Client: The target is Macro domain-containing protein: MNGVQFVFVFGSNLAGRHGKGAALYAKQHFGAEYGVGVGRTGNAYAIPTKDRELRTLSLEVVEEGIKAFIEYARERAREAPYEIFILTPIGCGLAGHAKANIAEIFKRLSLPENVLLSNTWVTD

The starting nanobody, numbered sequentially along its chain, is: QVQLQESGGGLVQAGGSLRLTCALSERTENPKFFGWFRQPPGKEREFVASLFARTGTAHYTDSVKGRFTISRDNAENTLYLQMNSLKTEDTAVYYCAAVGRVGLGGIKISLYWGQGTQVTVSS

A model of the two together, with the target as the first chain:
Amino acid sequence: MNGVQFVFVFGSNLAGRHGKGAALYAKQHFGAEYGVGVGRTGNAYAIPTKDRELRTLSLEVVEEGIKAFIEYARERAREAPYEIFILTPIGCGLAGHAKANIAEIFKRLSLPENVLLSNTWVTD
Amino acid sequence: QVQLQESGGGLVQAGGSLRLTCALSERTENPKFFGWFRQPPGKEREFVASLFARTGTAHYTDSVKGRFTISRDNAENTLYLQMNSLKTEDTAVYYCAAVGRVGLGGIKISLYWGQGTQVTVSS
Repeated sequence: MNGVQFVFVFGSNLAGRHGKGAALYAKQHFGAEYGVGVGRTGNAYAIPTKDRELRTLSLEVVEEGIKAFIEYARERAREAPYEIFILTPIGCGLAGHAKANIAEIFKRLSLPENVLLSNTWVTD
Repeated sequence: QVQLQESGGGLVQAGGSLRLTCALSERTENPKFFGWFRQPPGKEREFVASLFARTGTAHYTDSVKGRFTISRDNAENTLYLQMNSLKTEDTAVYYCAAVGRVGLGGIKISLYWGQGTQVTVSS
């Protein structure tokens, strides 16, 4: 380990296409892998917000992906406290969920301390 | 932009104590993460301790748990590392770090490092 390590957390489709928006950015810059729509690859973590046909997942299904991410981040806080997860407003772009609804899920589930919000929660 | 300056290093006998200080200048960003790292002779830089601003929660590498304490004085804009029961294995250059602005597009993540302060623990 050589210092602080950033992990980009983005909304994905279950097919792992990563063709637009935050998912494309994750593939280009953080090691998100085509075909992997859930979990850590490289320095990226995918939380599914759309199905394989690019239809928006319900908030209930998105919440299950968020729970998995939170458990993962909590484990990483104990194992590698120098890892910092950069959380984007997943599901709030083309998937169409309101930022307030997604933010409430994270608030209710208690956001781990090693997860920092990207500035796009505020601006876009 | 945040500038970081460590001080408080030096030569100390095993079993002794030192308190490292990291002064943070320029308050244009509100840091979210603070850390101490160290680079032992001939080795890679390694994690020592972290402090998250939101919760005030500290984490430590196993080899320093119970001996080192990270803390912050927000009013003085200062990060500390209290090092007790020092061992020869603690000999290293110690660096403080801070993470400020976090954004999309890789150049928006602001990671700042100090210049380092030498700690030498003699047997």

Consultant: Every structure and binding outcome here is predicted by computation rather than measured.

Client: The first mutant changes binder Phe52 to Asn and Thr55 to Asn, both in CDR2. Phe52 rests against target Glu113 and Asn114, while Thr55 grazes Glu113. What happens?

Consultant: It ranks far worse than the starting design, which remains our reference, the best so far. No reliable bound arrangement emerges. Losing the aromatic ring may matter, but the two replacements cannot be separated.

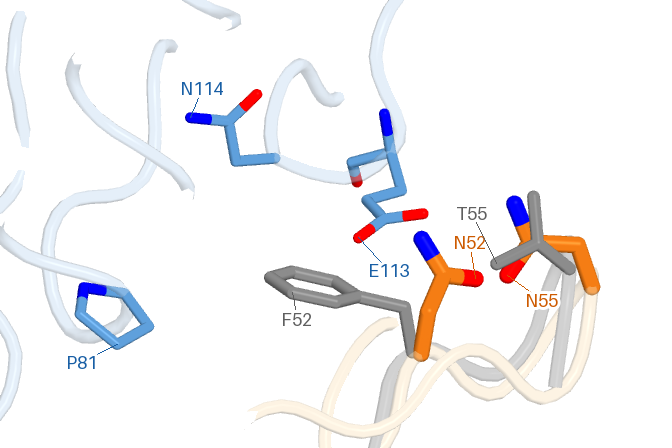
Phe52 to Asn and Thr55 to Asn are overlaid on the reference pose, old side chains gray and new ones orange, with target Pro81, Glu113 and Asn114 in blue. Only one of the repeated predictions is pictured each time, with dashes for its possible hydrogen bonds; the text follows the consensus of the predictions, so the two can differ.

Client: What about Ala58 to Thr in CDR2 and Leu111 to Asp in CDR3? Ala58 has no stable contact, and binder Leu111 lies against target Val4 and Phe6.

Consultant: Predicted affinity rises, and both replacements enter the reference. Asp111 keeps those contacts, while Thr58 makes none. Binder Arg45 gains a hydrogen bond to the backbone of target Asn2, although CDR2 loses hydrogen bonds elsewhere. Perhaps the smaller, polar aspartate lets the framework settle against the target's N-terminus.

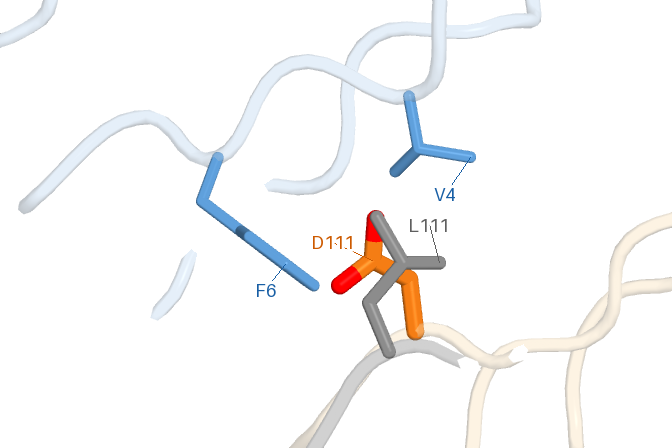
Binder Leu111 to Asp is shown beside target Val4 and Phe6.

Client: And Phe52 to Pro with Asp111 to Glu? Phe52 now touches target Ile84, Glu113 and Asn114; Asp111 touches Val4 and Phe6.

Consultant: This comes out behind in the prediction. Pro52 retains only Glu113, and Glu111 only Phe6. Reduced packing at either site could be responsible.

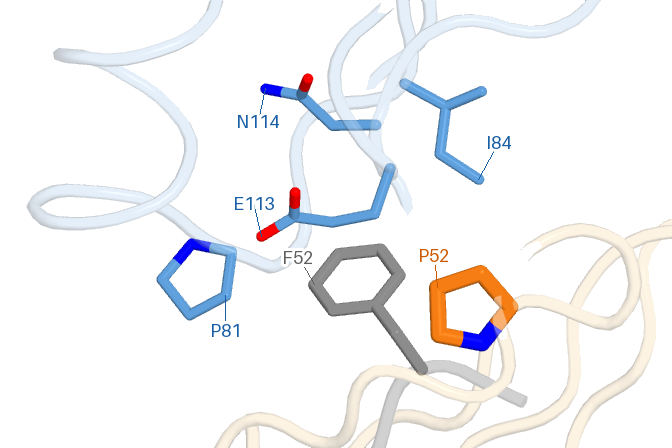
Phe52 to Pro appears with target Pro81, Ile84, Glu113 and Asn114.

Client: Suppose we pair Phe52 to His, at that same patch, with Ile107 to Leu in CDR3, where Ile107 just brushes target Asn119?

Consultant: Predicted affinity falls sharply. His52 still meets target Glu113 and Asn114 but misses Ile84, and Leu107 has no lasting contact. A smaller, more polar ring may suit this patch poorly, though the contacts hardly explain so large a drop.

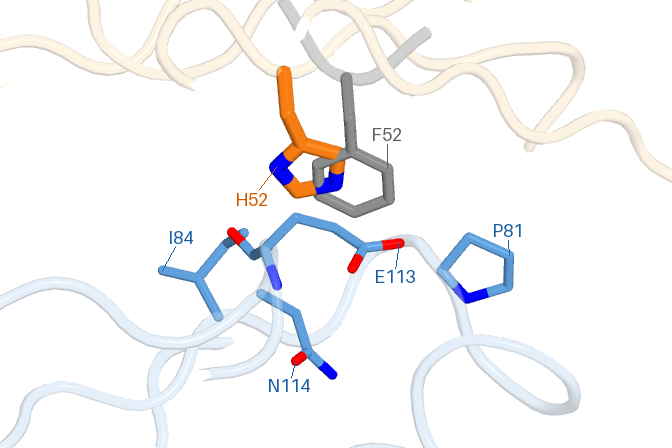
Phe52 to His is drawn among target Pro81, Ile84, Glu113 and Asn114.

Client: How do Phe33 to Asp and Arg101 to Glu fare? Phe33, in CDR1, leans on target Ile84. Arg101, in CDR3, hydrogen-bonds to the backbone of target Leu117.

Consultant: They are predicted to diminish binding greatly, and the binder cannot be placed with confidence. A plausible cause is the cost of burying a carboxylate against Ile84, a hydrophobic strand residue, though the charge reversal at 101 may contribute.

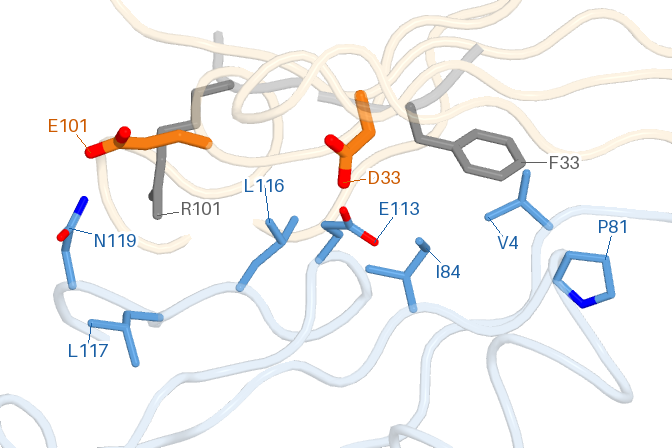
Arg101 to Glu and Phe33 to Asp are shown with target residues including Val4, Ile84, Leu117 and Asn119.

Client: Take Ser50 to Pro and Ile109 to Val. Ser50, in CDR2, skims target Pro81, while Ile109, in CDR3, nestles against target Phe6, Ile86 and Leu116.

Consultant: That mutant ranks far worse, with no dependable pose. Proline could distort the binder's backbone, and the shorter valine could cover those hydrophobic strand residues less fully.

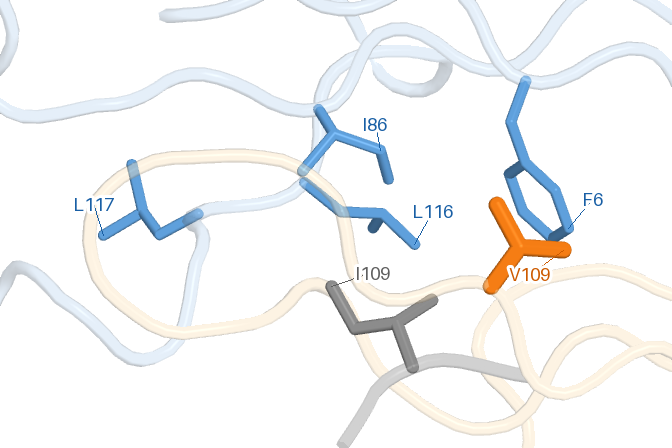
Ile109 to Val is overlaid on the reference pose near target Phe6, Ile86, Leu116 and Leu117.

Client: What of Ser50 to Val and Phe52 to Val? These alter the light touch on target Pro81 and the packing against Ile84, Glu113 and Asn114.

Consultant: The pair comes out far behind in the prediction, and its contacts are too uncertain to read. Valine is hydrophobic, but probably lacks the reach and flat face of Phe52. Added bulk at 50 might also interfere.

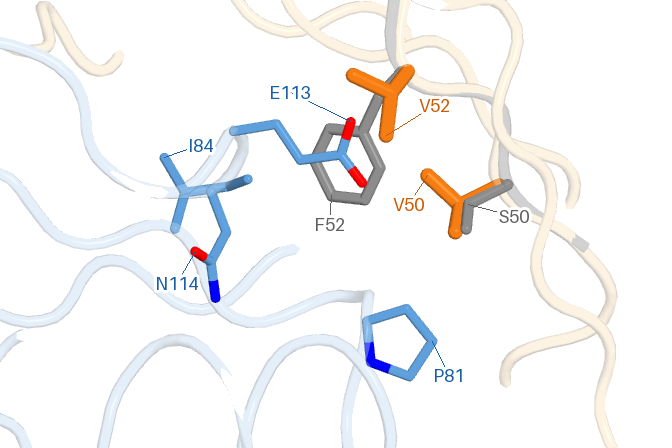
Phe52 to Val and Ser50 to Val are laid onto the reference pose beside target Pro81, Ile84, Glu113 and Asn114.

Client: Consider Thr57 to Val and Arg101 to Thr. Thr57, in CDR2, scarcely reaches target Glu113, and Arg101 has its bond to the target's Leu117 backbone.

Consultant: Predicted affinity is about level, so the reference stays. Val57 sits against Glu113, while Thr101 loses the bond and only grazes target Asn119. That bond seems dispensable, or else new ones from binder Arg54 and His59 compensate.

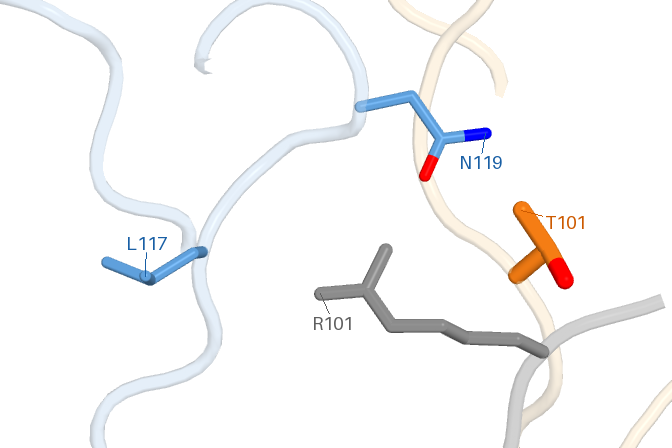
Arg101 to Thr appears beside target Leu117 and Asn119.

Client: And Phe33 to His with Ile107 to Thr? Phe33 contacts target Ile84, and Ile107 lightly touches Asn119.

Consultant: This ranks far worse. His33 still meets Ile84, and the Thr107 backbone hydrogen-bonds to Asn119. However, framework Phe37 loses target Val4 and Tyr82, and binder Phe52 loses Ile84. A polar ring at 33 may unsettle the surrounding hydrophobic cluster.

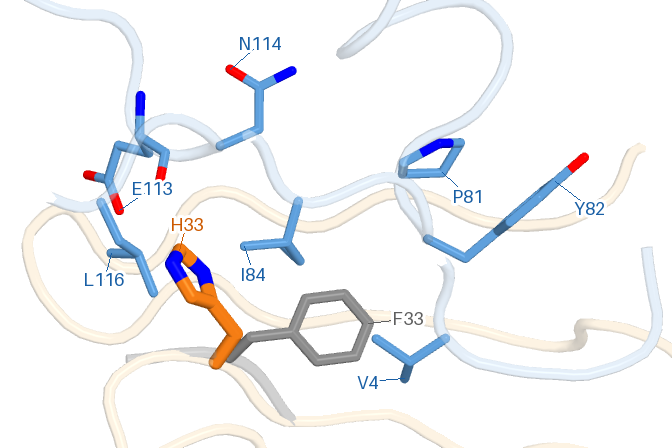
Phe33 to His is shown with target residues including Val4, Pro81, Tyr82 and Ile84.

Client: What follows from Thr57 to His and Val99 to Gln? Thr57 brushes target Glu113, while Val99, in CDR3, presses on target Val4 and Phe6.

Consultant: Predicted affinity falls steeply, and no convincing complex is modelled. Glutamine's longer, polar side chain probably fits those nonpolar partners badly, although histidine could also crowd CDR2.

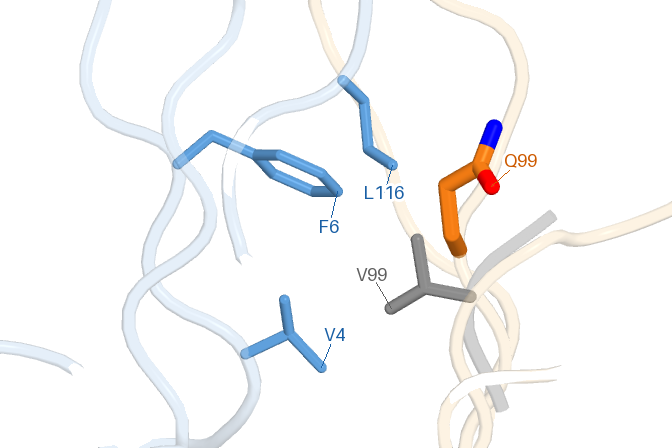
Val99 to Gln is drawn with target Val4, Phe6 and Leu116.

Client: How about Phe34 to Leu and Asp111 to Glu? Phe34, in CDR1, has no persistent target contact, whereas Asp111 meets target Val4 and Phe6.

Consultant: The mutant ranks worse. Leu34 stays off the interface, Glu111 touches only Phe6, and binder Arg101 loses its hydrogen bond. Both mutants with Glu111 give up that position's Val4 contact, suggesting that side-chain length matters even when charge is unchanged.

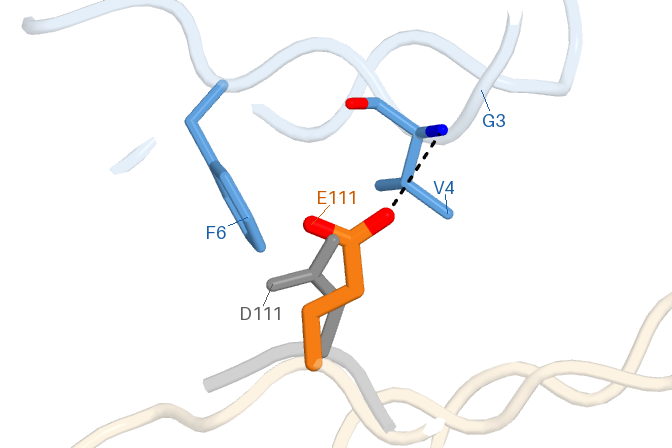
Asp111 to Glu appears near target Gly3, Val4 and Phe6.

Client: Suppose we make Phe52 to Leu and Arg54 to Leu in CDR2? Phe52 covers target Ile84, Glu113 and Asn114; Arg54 skims target Leu111, Pro112 and Glu113.

Consultant: That is predicted to diminish binding severely, leaving no trustworthy pose. It fits a preference for phenylalanine at 52, but removing a positive charge near Glu113 could also hurt.

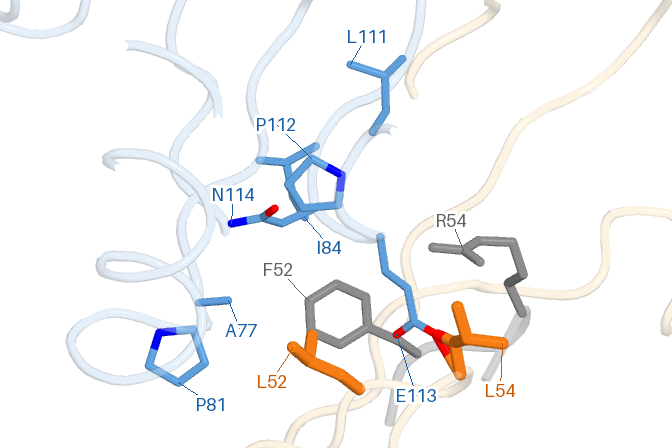
Phe52 to Leu and Arg54 to Leu are shown with target residues including Ile84, Leu111, Pro112, Glu113 and Asn114.

Client: What about Phe33 to Trp and Ile107 to Leu? Phe33 rests on target Ile84, and Ile107 just reaches Asn119.

Consultant: Together they are predicted to boost binding, and both join the reference. Trp33 spans target Val4, Tyr82 and Ile84 and hydrogen-bonds to the backbone of Pro81. Leu107 lies against Asn119 and bonds to it through its own backbone, while binder Phe52 loses Ile84. Tryptophan's broad ring and NH donor plausibly suit a hydrophobic patch bordered by a backbone carbonyl, though either replacement may contribute.

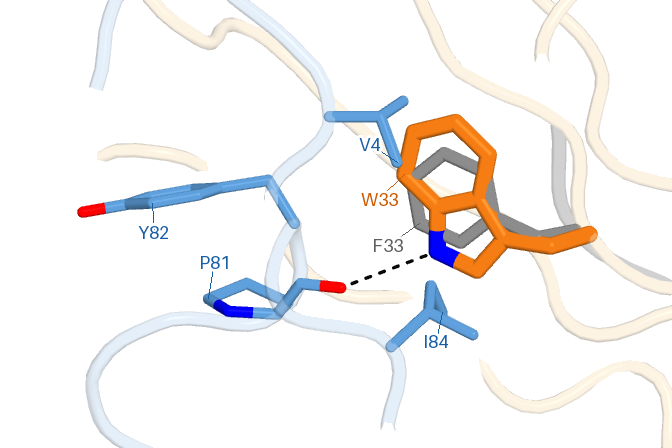
Phe33 to Trp is drawn among target Val4, Pro81, Tyr82 and Ile84.

Client: From there, what do Trp33 to Arg and Arg101 to Tyr do? Trp33 has those contacts, and Arg101 still bonds to the backbone of target Leu117.

Consultant: They come out far behind in the prediction, without a credible bound arrangement. Arginine can donate hydrogen bonds too, but its charge and flexibility probably make it a poor substitute on this nonpolar surface.

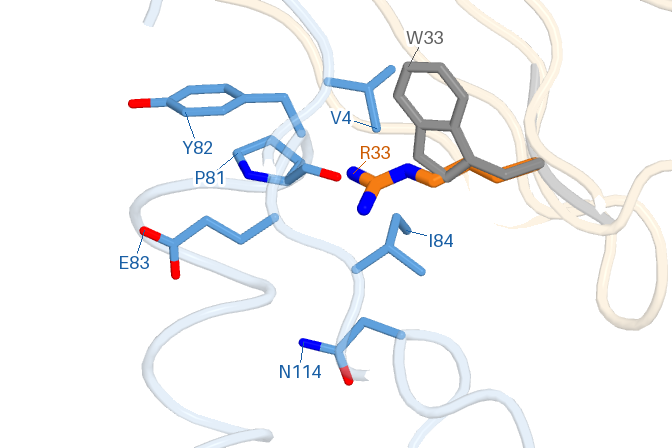
Trp33 to Arg is overlaid on the reference pose near target residues including Val4, Pro81, Tyr82 and Ile84.

Client: And Thr55 to Asp with Arg101 to Tyr? Thr55 touches and hydrogen-bonds to target Glu113, while Arg101 bonds to Leu117.

Consultant: The ranking is essentially unchanged, and the reference stands. Tyr101 keeps the bond to the Leu117 backbone. Asp55 still touches Glu113, bringing like charges together, and binder Thr57 loses its bond to that glutamate. Tolerance of Tyr101 here points to Arg33 as the likelier problem in the previous mutant.

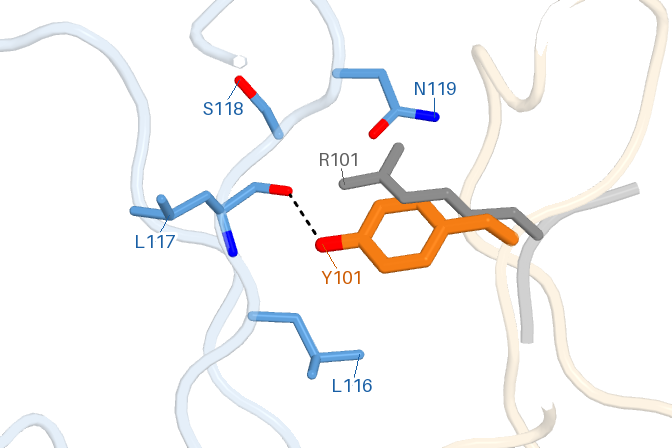
Arg101 to Tyr appears alongside target Leu116, Leu117, Ser118 and Asn119.

Client: How do Thr57 to Ile and Asp111 to Gly fare? In the reference, Thr57 hydrogen-bonds to target Glu113, and Asp111 sits against Val4 and Phe6.

Consultant: Predicted affinity falls a long way. Ile57 only grazes Glu113, and Gly111 hardly reaches Phe6. Binder Trp33 also loses target Tyr82, and binder Arg45 its bond to Asn2. Removing the side chain at 111 may loosen this region, with the lost hydroxyl at 57 possibly adding to the cost.

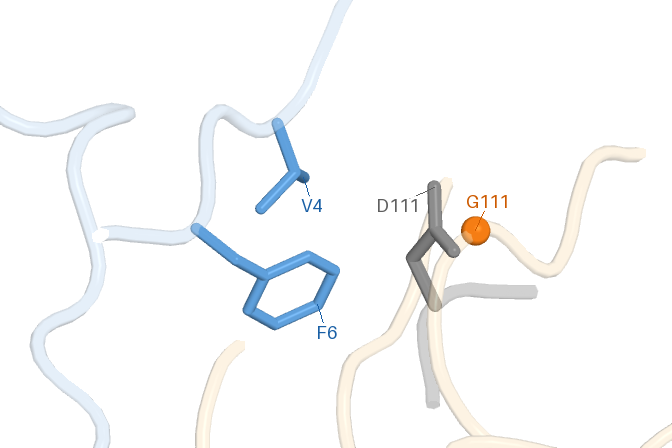
Asp111 to Gly is shown beside target Val4 and Phe6.

Client: Which design is best overall?

Consultant: The one carrying Phe33 to Trp, Ala58 to Thr, Ile107 to Leu and Leu111 to Asp. It ranks far better than the start, with a confidently predicted interface: QVQLQESGGGLVQAGGSLRLTCALSERTENPKWFGWFRQPPGKEREFVASLFARTGTTHYTDSVKGRFTISRDNAENTLYLQMNSLKTEDTAVYYCAAVGRVGLGGLKISDYWGQGTQVTVSS

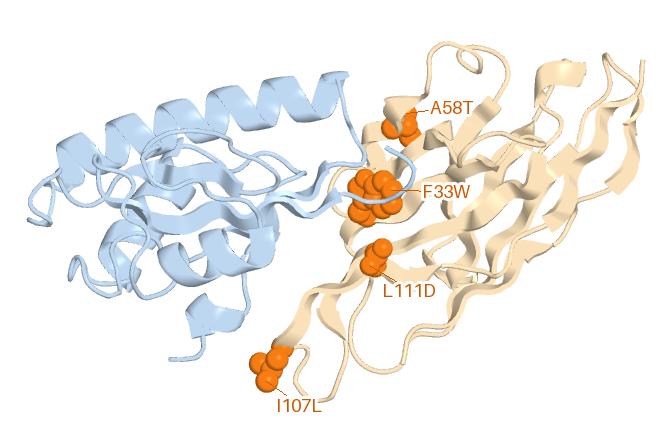
The whole final complex shows the target in pale blue, the binder in pale orange and the side chains that differ from the start as orange spheres.

Client: So what does this target want from a binder?

Consultant: The predictions favor hydrophobic coverage edged with hydrogen bonds, though paired replacements make each positional preference an inference. Binder Trp33 and framework Phe37 and Phe47 together cover target Val4, Pro81, Tyr82 and Ile84. Nonpolar Val99 and Ile109 in CDR3 cover the patch around target Phe6, and Phe52 in CDR2 lies on the target's Glu113 and Asn114.

They also favor a compact side chain such as aspartate at binder 111, with Arg45 bonding to target Asn2 and Leu107 meeting target Asn119. Binder positions 55, 57 and 101 tolerate some variation. Avoid histidine or charged residues at 33, replacing Phe52, and glutamate or glycine at 111, and be wary of proline or valine at 50, glutamine at 99 and shortening Ile109.